# Mutating a nanobody against a Hymenobacter STAS/SEC14 protein

Target, a STAS/SEC14 domain-containing protein from Hymenobacter: MVATDTQPVLALNDRYGAPLAEFYYLPQGRVLYVHWHGNLTADEVIRAVTEGSTLMARYPFTRVLNDKRETSGDWSEALPWLEYEWLPLAVAGGIRAIAYLLSPDLESQIVSQEFMEDIGRQVHTALFLHEEPARLWLLQQQ

Starting nanobody: QVQLVESGGGLVQVGGSLRLSCVVSGSSFGFAVVGWYRQAPGKRREMVADIYAGDITEYAGSVKGRFTISRDNAKKTSYLQMNNVKPEDTGVYYCRLFNFGSYWGQGTQVTVSS

This is the structural model for those sequences.
Amino acid sequence: MVATDTQPVLALNDRYGAPLAEFYYLPQGRVLYVHWHGNLTADEVIRAVTEGSTLMARYPFTRVLNDKRETSGDWSEALPWLEYEWLPLAVAGGIRAIAYLLSPDLESQIVSQEFMEDIGRQVHTALFLHEEPARLWLLQQQ
Amino acid sequence: QVQLVESGGGLVQVGGSLRLSCVVSGSSFGFAVVGWYRQAPGKRREMVADIYAGDITEYAGSVKGRFTISRDNAKKTSYLQMNNVKPEDTGVYYCRLFNFGSYWGQGTQVTVSS
């Protein structure tokens, strides 16, 4: 597990001070690993993605691993922003593949599916149950 | 509507081989996870194998080296090749799709006879 041996390059809390997202840069494969926590809302997702995107100036990641296994919630109101505002900047910044570790929460899973279907023409996307298969897949996208 | 239809089950002698198929309709397939699970009488349903994008696979320890999971994305089909079967492989085999929800087929019976 990445989180036990490394420190995040960015750690964000929600508006109540609970963990929201921790970002780790993994040089092998140029992966940004994002460990999401809690009940996700559209506003918090947009804020976290906005702040996380500033890392592109400092770290040469081309792949993202979104760990949603400890999350819940309906963040679907963020989808238009992600597709029309974030994705063009992400692609221009070099993002080529995004992997998701599935949330146990059905609503969150449905939202992730809609996003992945929407962006799948521009970036490679795939779902995983465990971290190791996801990291292997991301390496294959090189 | 997502549908998963398993086929290929039946009676097989110990040490024999059998190939199961799962055809998926009504869902995206290429980025999804496909799993095979089994349930013996009186036991919990258990994972047998998963296949991810890029043909990355995971197996239960009890079947590793004997079973092979594969997929054909153009046909939206997963296969489970069962070789060197044992009596403990007897059960109902279910295809499972993880595609932002968990979907199950109705299952196909495999019976290993001595």

The target site spans strand residues L102 and T125 to F128, nearby loops, and helical stretches around M116 and W137. Numbering runs sequentially along each chain, without an antibody scheme. All structures and binding outcomes here are computed, not measured. Each mutant is made from, and compared with, the working design: the best nanobody so far.

## I56M and G101L

Problem: In CDR2, I56 packs against target P133, L136, W137 and Q140. In CDR3, G101's backbone hydrogen-bonds to target Q109. With I56M and G101L, is the nanobody predicted to hold on more firmly?

Solution: No, less firmly. M56 keeps only target L136 and Q140, while L101 trades the hydrogen bond for a brush with target E107. Either loss could matter, despite a new hydrogen bond from binder R96 to target P104's backbone.

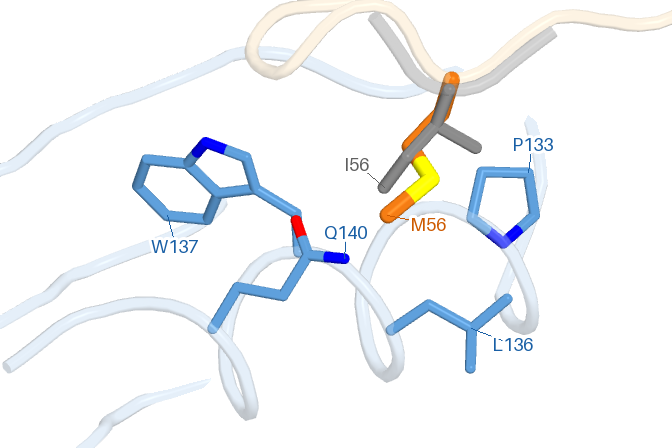
I56M, with the old side chain gray, the new one orange, and target P133, L136, W137 and Q140 blue. In every panel, a dashed line is a polar contact in that particular model; the discussion ignores those that don't recur across predictions.

## Y52R and F100S

Problem: CDR2's Y52 lies against target F128, L129 and P133, and CDR3's F100 against target L102, Q109, S112, Q113, M116 and L127. Does predicted binding get worse or better with Y52R and F100S?

Solution: Much worse, most likely. No reliable pose emerges. Two aromatic rings leave largely greasy surfaces together, so neither mutation can be singled out.

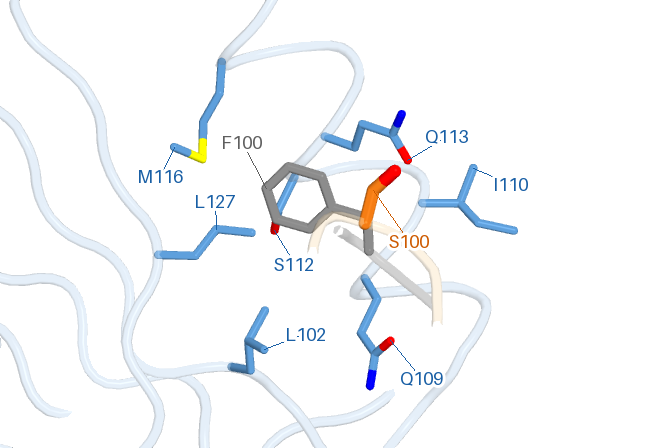
F100S, overlaid on the earlier pose, near target L102, M116 and L127.

## I56V

Problem: I56V shortens the side chain resting on the target helix from P133 to Q140. In which direction does it push predicted binding?

Solution: It stays about level. Valine keeps target P133 and W137, perhaps the contacts that matter most here. Binder N99 adds a hydrogen bond to target Q113, and binder F100 reaches target E114. The working design keeps I56.

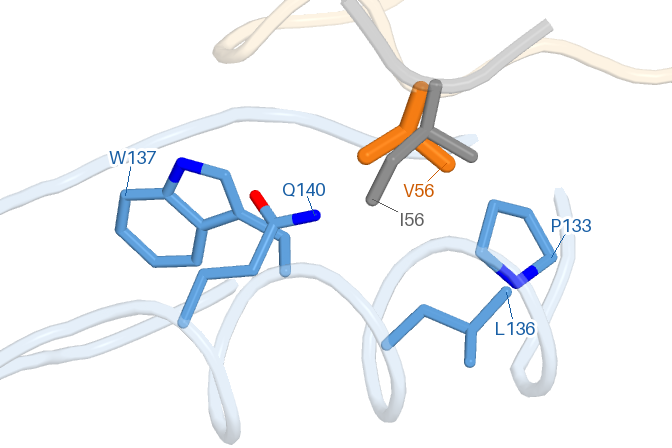
I56V beside target P133, L136, W137 and Q140.

## Y52L and E58Y

Problem: Y52 and its CDR2 neighbor E58 both touch target P133, and E58 hydrogen-bonds to target H130. How would you describe the predicted impact of Y52L and E58Y?

Solution: Strongly negative, most likely. The model cannot place this mutant with confidence. Losing the ring at 52 or the carboxylate at 58 could be responsible.

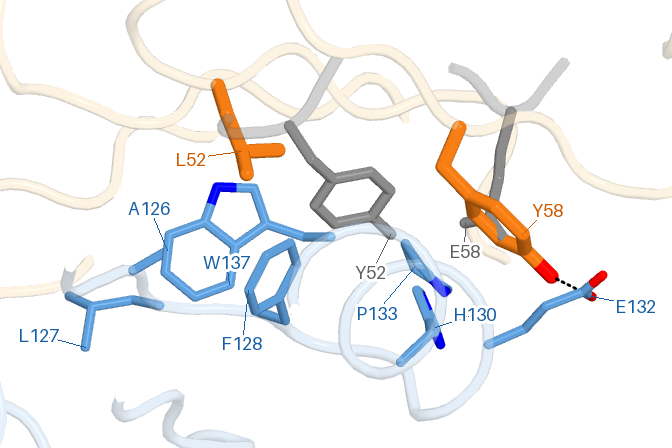
Y52L and E58Y near target F128, H130 and P133.

## A53G

Problem: CDR2's A53 sets its methyl group against target W137. What's the predicted verdict on A53G?

Solution: Unfavorable: far weaker binding, with no dependable pose. Glycine removes that methyl and frees the backbone, which may unsettle the loop.

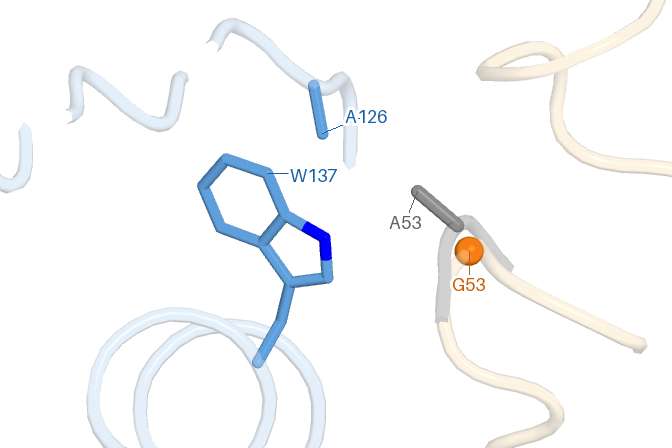
A53G with target A126 and W137.

## E58N and N99A

Problem: E58 hydrogen-bonds to target H130 and packs against P133, while CDR3's N99 only grazes target Q113 and L127. Would E58N and N99A tighten the modeled grip?

Solution: No, they loosen it. N58 barely reaches target H130, and A99 skims target Q113. The lost E58 contacts are the likelier cause, though the mutations are not separated.

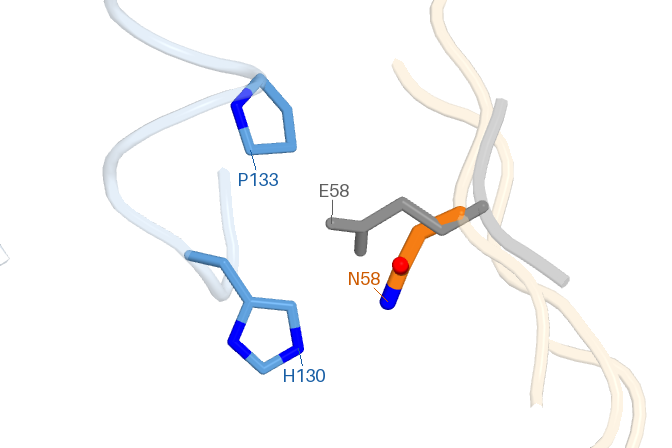
E58N beside target H130 and P133.

## G30S and F31W

Problem: In CDR1, G30 has no lasting contact. F31 packs against target M116, E117, A126 and L127, and hydrogen-bonds to L127 backbone to backbone. Is binding expected to get worse or better with G30S and F31W?

Solution: Better, most likely, and this becomes the working design. W31 keeps the backbone bond and all the packing except that with target L127. S30 makes no steady contact, so the contacts leave the gain unexplained.

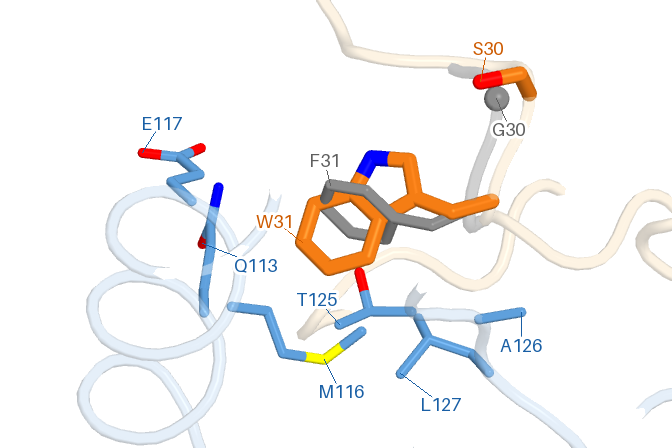
G30S and F31W near target M116, E117, A126 and L127.

## W31F

Problem: W31 rests on target M116, E117 and A126. W31F restores phenylalanine while retaining S30. Which way does predicted binding move?

Solution: Hardly at all. F31 packs against target M116, A126 and L127 with the backbone bond intact, and binder F100 picks up target E114. Either ring seems to serve, suggesting that G30S drove the earlier gain, perhaps by stiffening CDR1. The working design keeps W31.

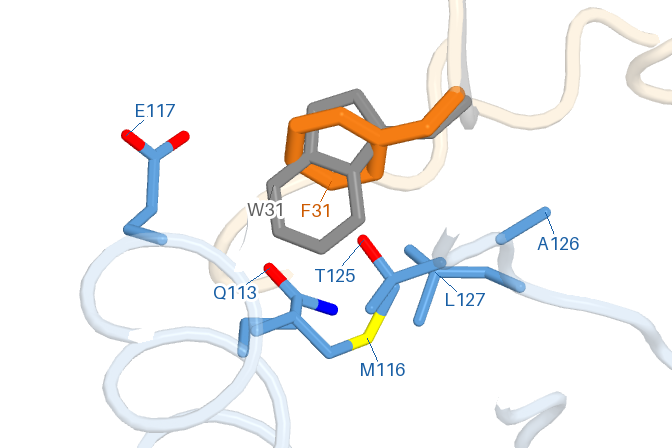
W31F among target M116, E117, A126 and L127.

## Y52E

Problem: Y52E puts a carboxylate where the ring meets target F128, L129 and P133. What impact is predicted?

Solution: Severely negative, most likely. The complex has no well-defined arrangement. A charge is probably a poor match for this nonpolar patch.

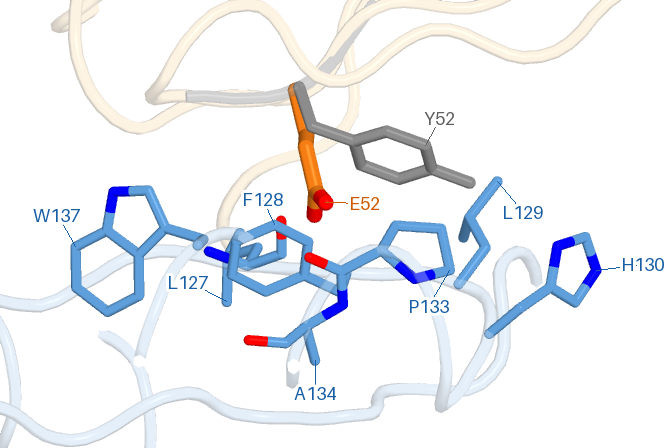
Y52E, overlaid on the earlier pose, near target F128, L129 and P133.

## Y52G

Problem: Y52G removes the side chain covering target F128, L129 and P133. What's the computed verdict?

Solution: Unfavorable: much weaker binding. The pose becomes uncertain, plausibly because nothing fills the ring's space.

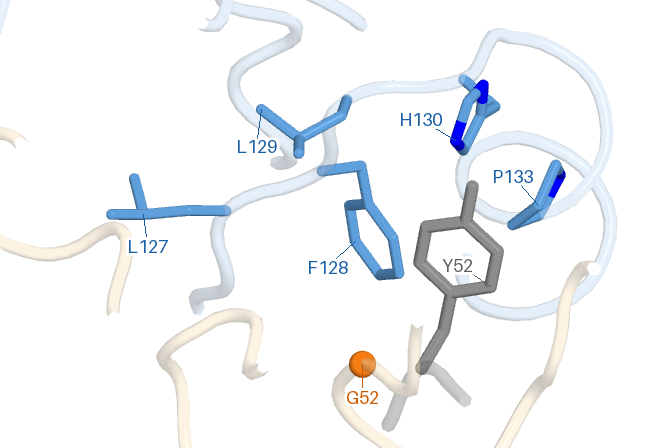
Y52G facing target F128, L129 and P133.

## Y52F

Problem: Y52F keeps the ring that touches target F128, L129 and P133, dropping only its hydroxyl. Is a firmer hold predicted?

Solution: No, a far weaker one. F52 packs against the same residues, so the contacts do not explain the drop. The hydroxyl appears to matter, although no hydrogen bond from it to the target is seen.

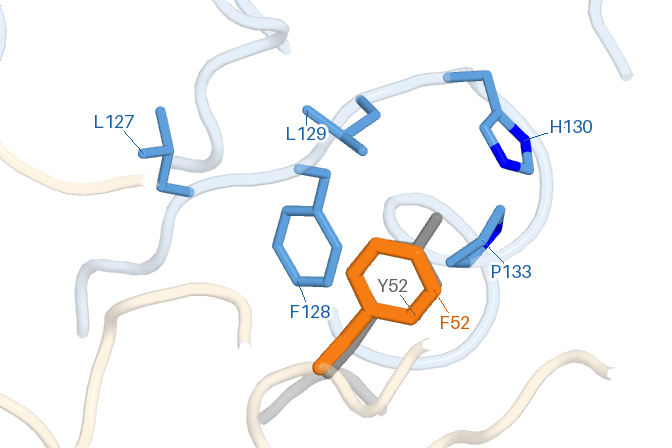
Y52F against target F128, L129 and P133.

## Y52I and F98Y

Problem: Y52 shares target L129 with CDR3's F98. Does modeled binding worsen or improve with Y52I and F98Y?

Solution: It most likely worsens sharply, and no convincing pose is found. Given the other replacements at 52, losing tyrosine could be enough, leaving F98Y's own effect unknown.

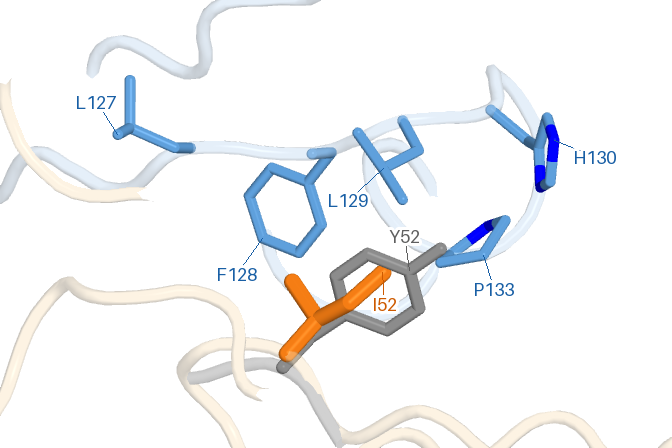
Y52I, overlaid on the earlier pose, near target F128, L129 and P133.

## G101R

Problem: In the working design, G101 only brushes target L106. Where does G101R push predicted binding?

Solution: Steeply upward, giving a new working design. R101 itself makes no steady contact. Elsewhere, binder S28 hydrogen-bonds to target E117, binder E58 packs against target H130, and binder F98 against target L127, while binder F100 leaves target Q113. The benefit may be indirect, through loop shape or attraction to the acidic target.

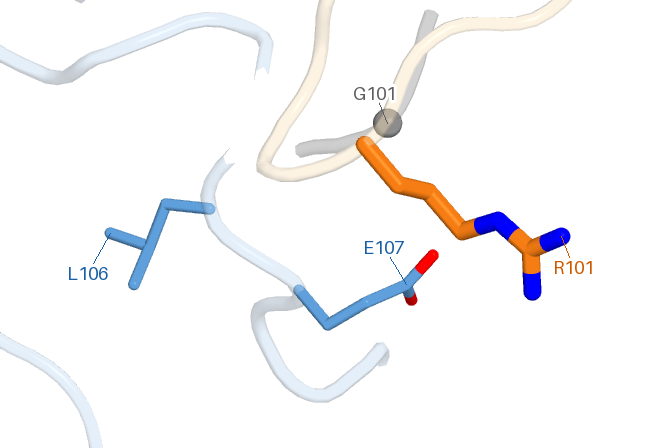
G101R near target L106 and E107.

## R96G and F100N

Problem: In CDR3, R96 lightly touches target P104 and L129, and F100 now packs against target L102, M116 and L127. How would you describe the expected effect of R96G and F100N?

Solution: Negative, most likely. G96 has no steady contact, and N100 only skims target Q109, V111 and S112. Binder F98 loses target L127, though binder S102 gains a hydrogen bond to target P104's backbone. Either mutation could have disturbed the loop.

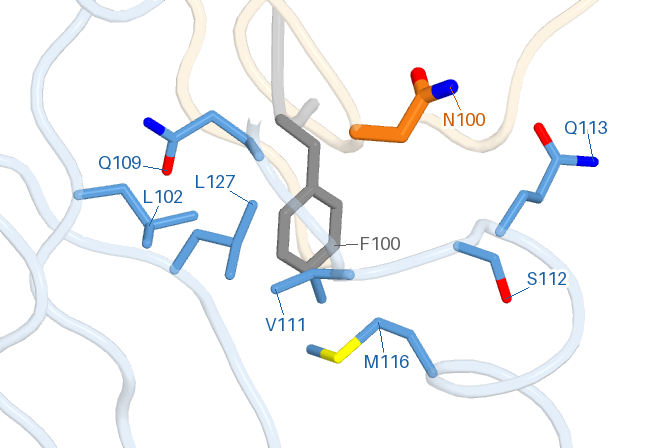
F100N near target L102, Q109, V111, S112, M116 and L127.

## Y52V

Problem: Y52V offers target F128, L129 and P133 a small, branched side chain in place of the ring. What's the modeled verdict?

Solution: Unfavorable: far weaker binding, without a trustworthy pose. Being hydrophobic is apparently not enough here.

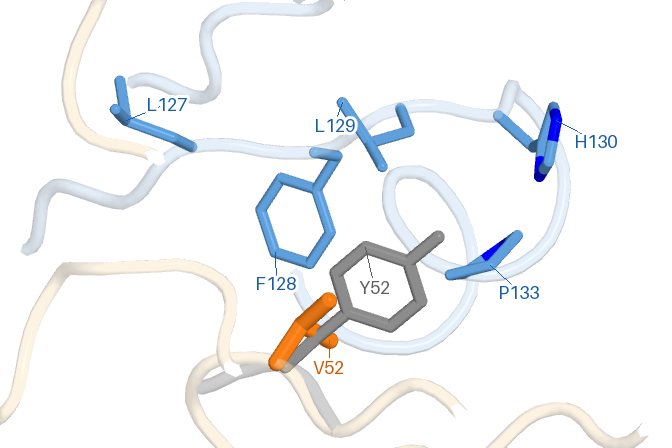
Y52V, overlaid on the earlier pose, near target F128, L129 and P133.

## F100G

Problem: F100G deletes the ring resting on target L102, M116 and L127. Is the nanobody predicted to hold on more firmly?

Solution: Yes, more firmly, and the mutation joins the working design. G100 merely grazes target V111 and L127, so its contacts cannot account for the gain. Glycine may let CDR3 settle more comfortably. The earlier losses with F100S and F100N may therefore owe more to their partner mutations.

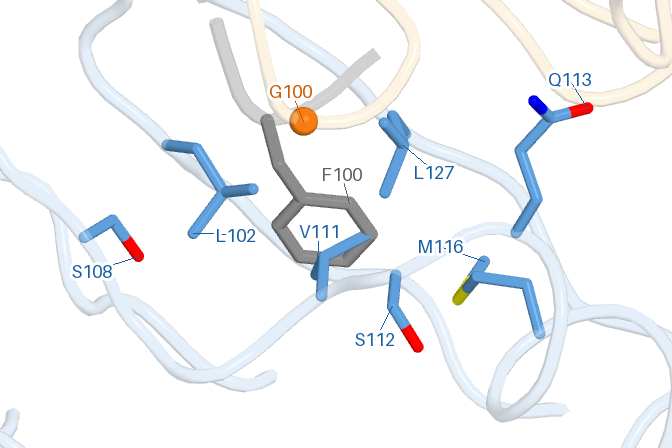
F100G near target L102, V111, M116 and L127.

## Y52M

Problem: Y52M swaps the ring on target F128, L129 and P133 for a flexible nonpolar chain. Does predicted binding get worse or better?

Solution: Far worse, most likely. M52 keeps target F128 and P133 but misses L129, and binder E58 stops packing against target H130. The site seems to need tyrosine's particular shape and chemistry.

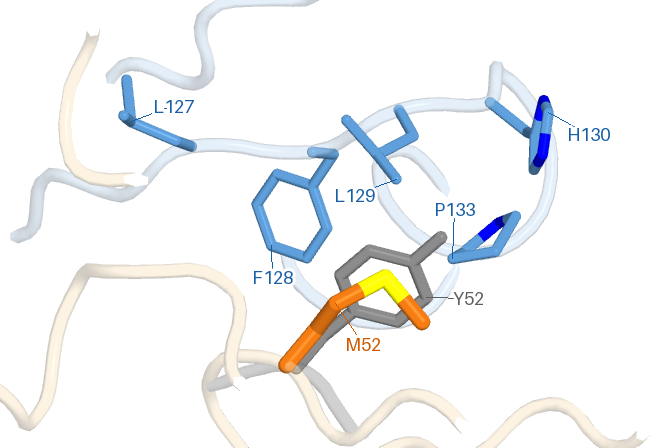
Y52M beside target F128, L129 and P133.

## What this target wants

The best design carries G30S, F31W, F100G and G101R. It has a confidently modeled interface and is predicted to bind far better than the starting nanobody.

Final nanobody: QVQLVESGGGLVQVGGSLRLSCVVSGSSFSWAVVGWYRQAPGKRREMVADIYAGDITEYAGSVKGRFTISRDNAKKTSYLQMNNVKPEDTGVYYCRLFNGRSYWGQGTQVTVSS

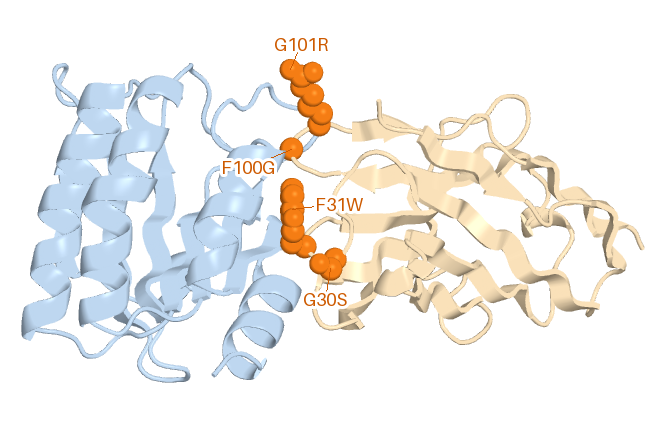
The final complex, with the target pale blue, the nanobody pale orange, and side chains that differ from the start as orange spheres.

In CDR1, the predictions favor an aromatic residue at 31, packed against target M116 and A126 with its backbone bonded to L127, and apparently serine at 30. Binder S27 and S28 add hydrogen bonds to target Q113 and E117, and binder V33 covers target L127 and L129.

In CDR2, they favor tyrosine at 52, alanine at 53 against target W137, isoleucine or valine at 56 over target P133 and W137, and probably glutamate at 58 for target H130. In CDR3, F98 supplies the packing against target L102, P104, L127 and L129, while glycine at 100 and arginine at 101 are preferred despite making little contact.

Above all, the predictions argue against shrinking A53 to glycine or replacing Y52, even with phenylalanine.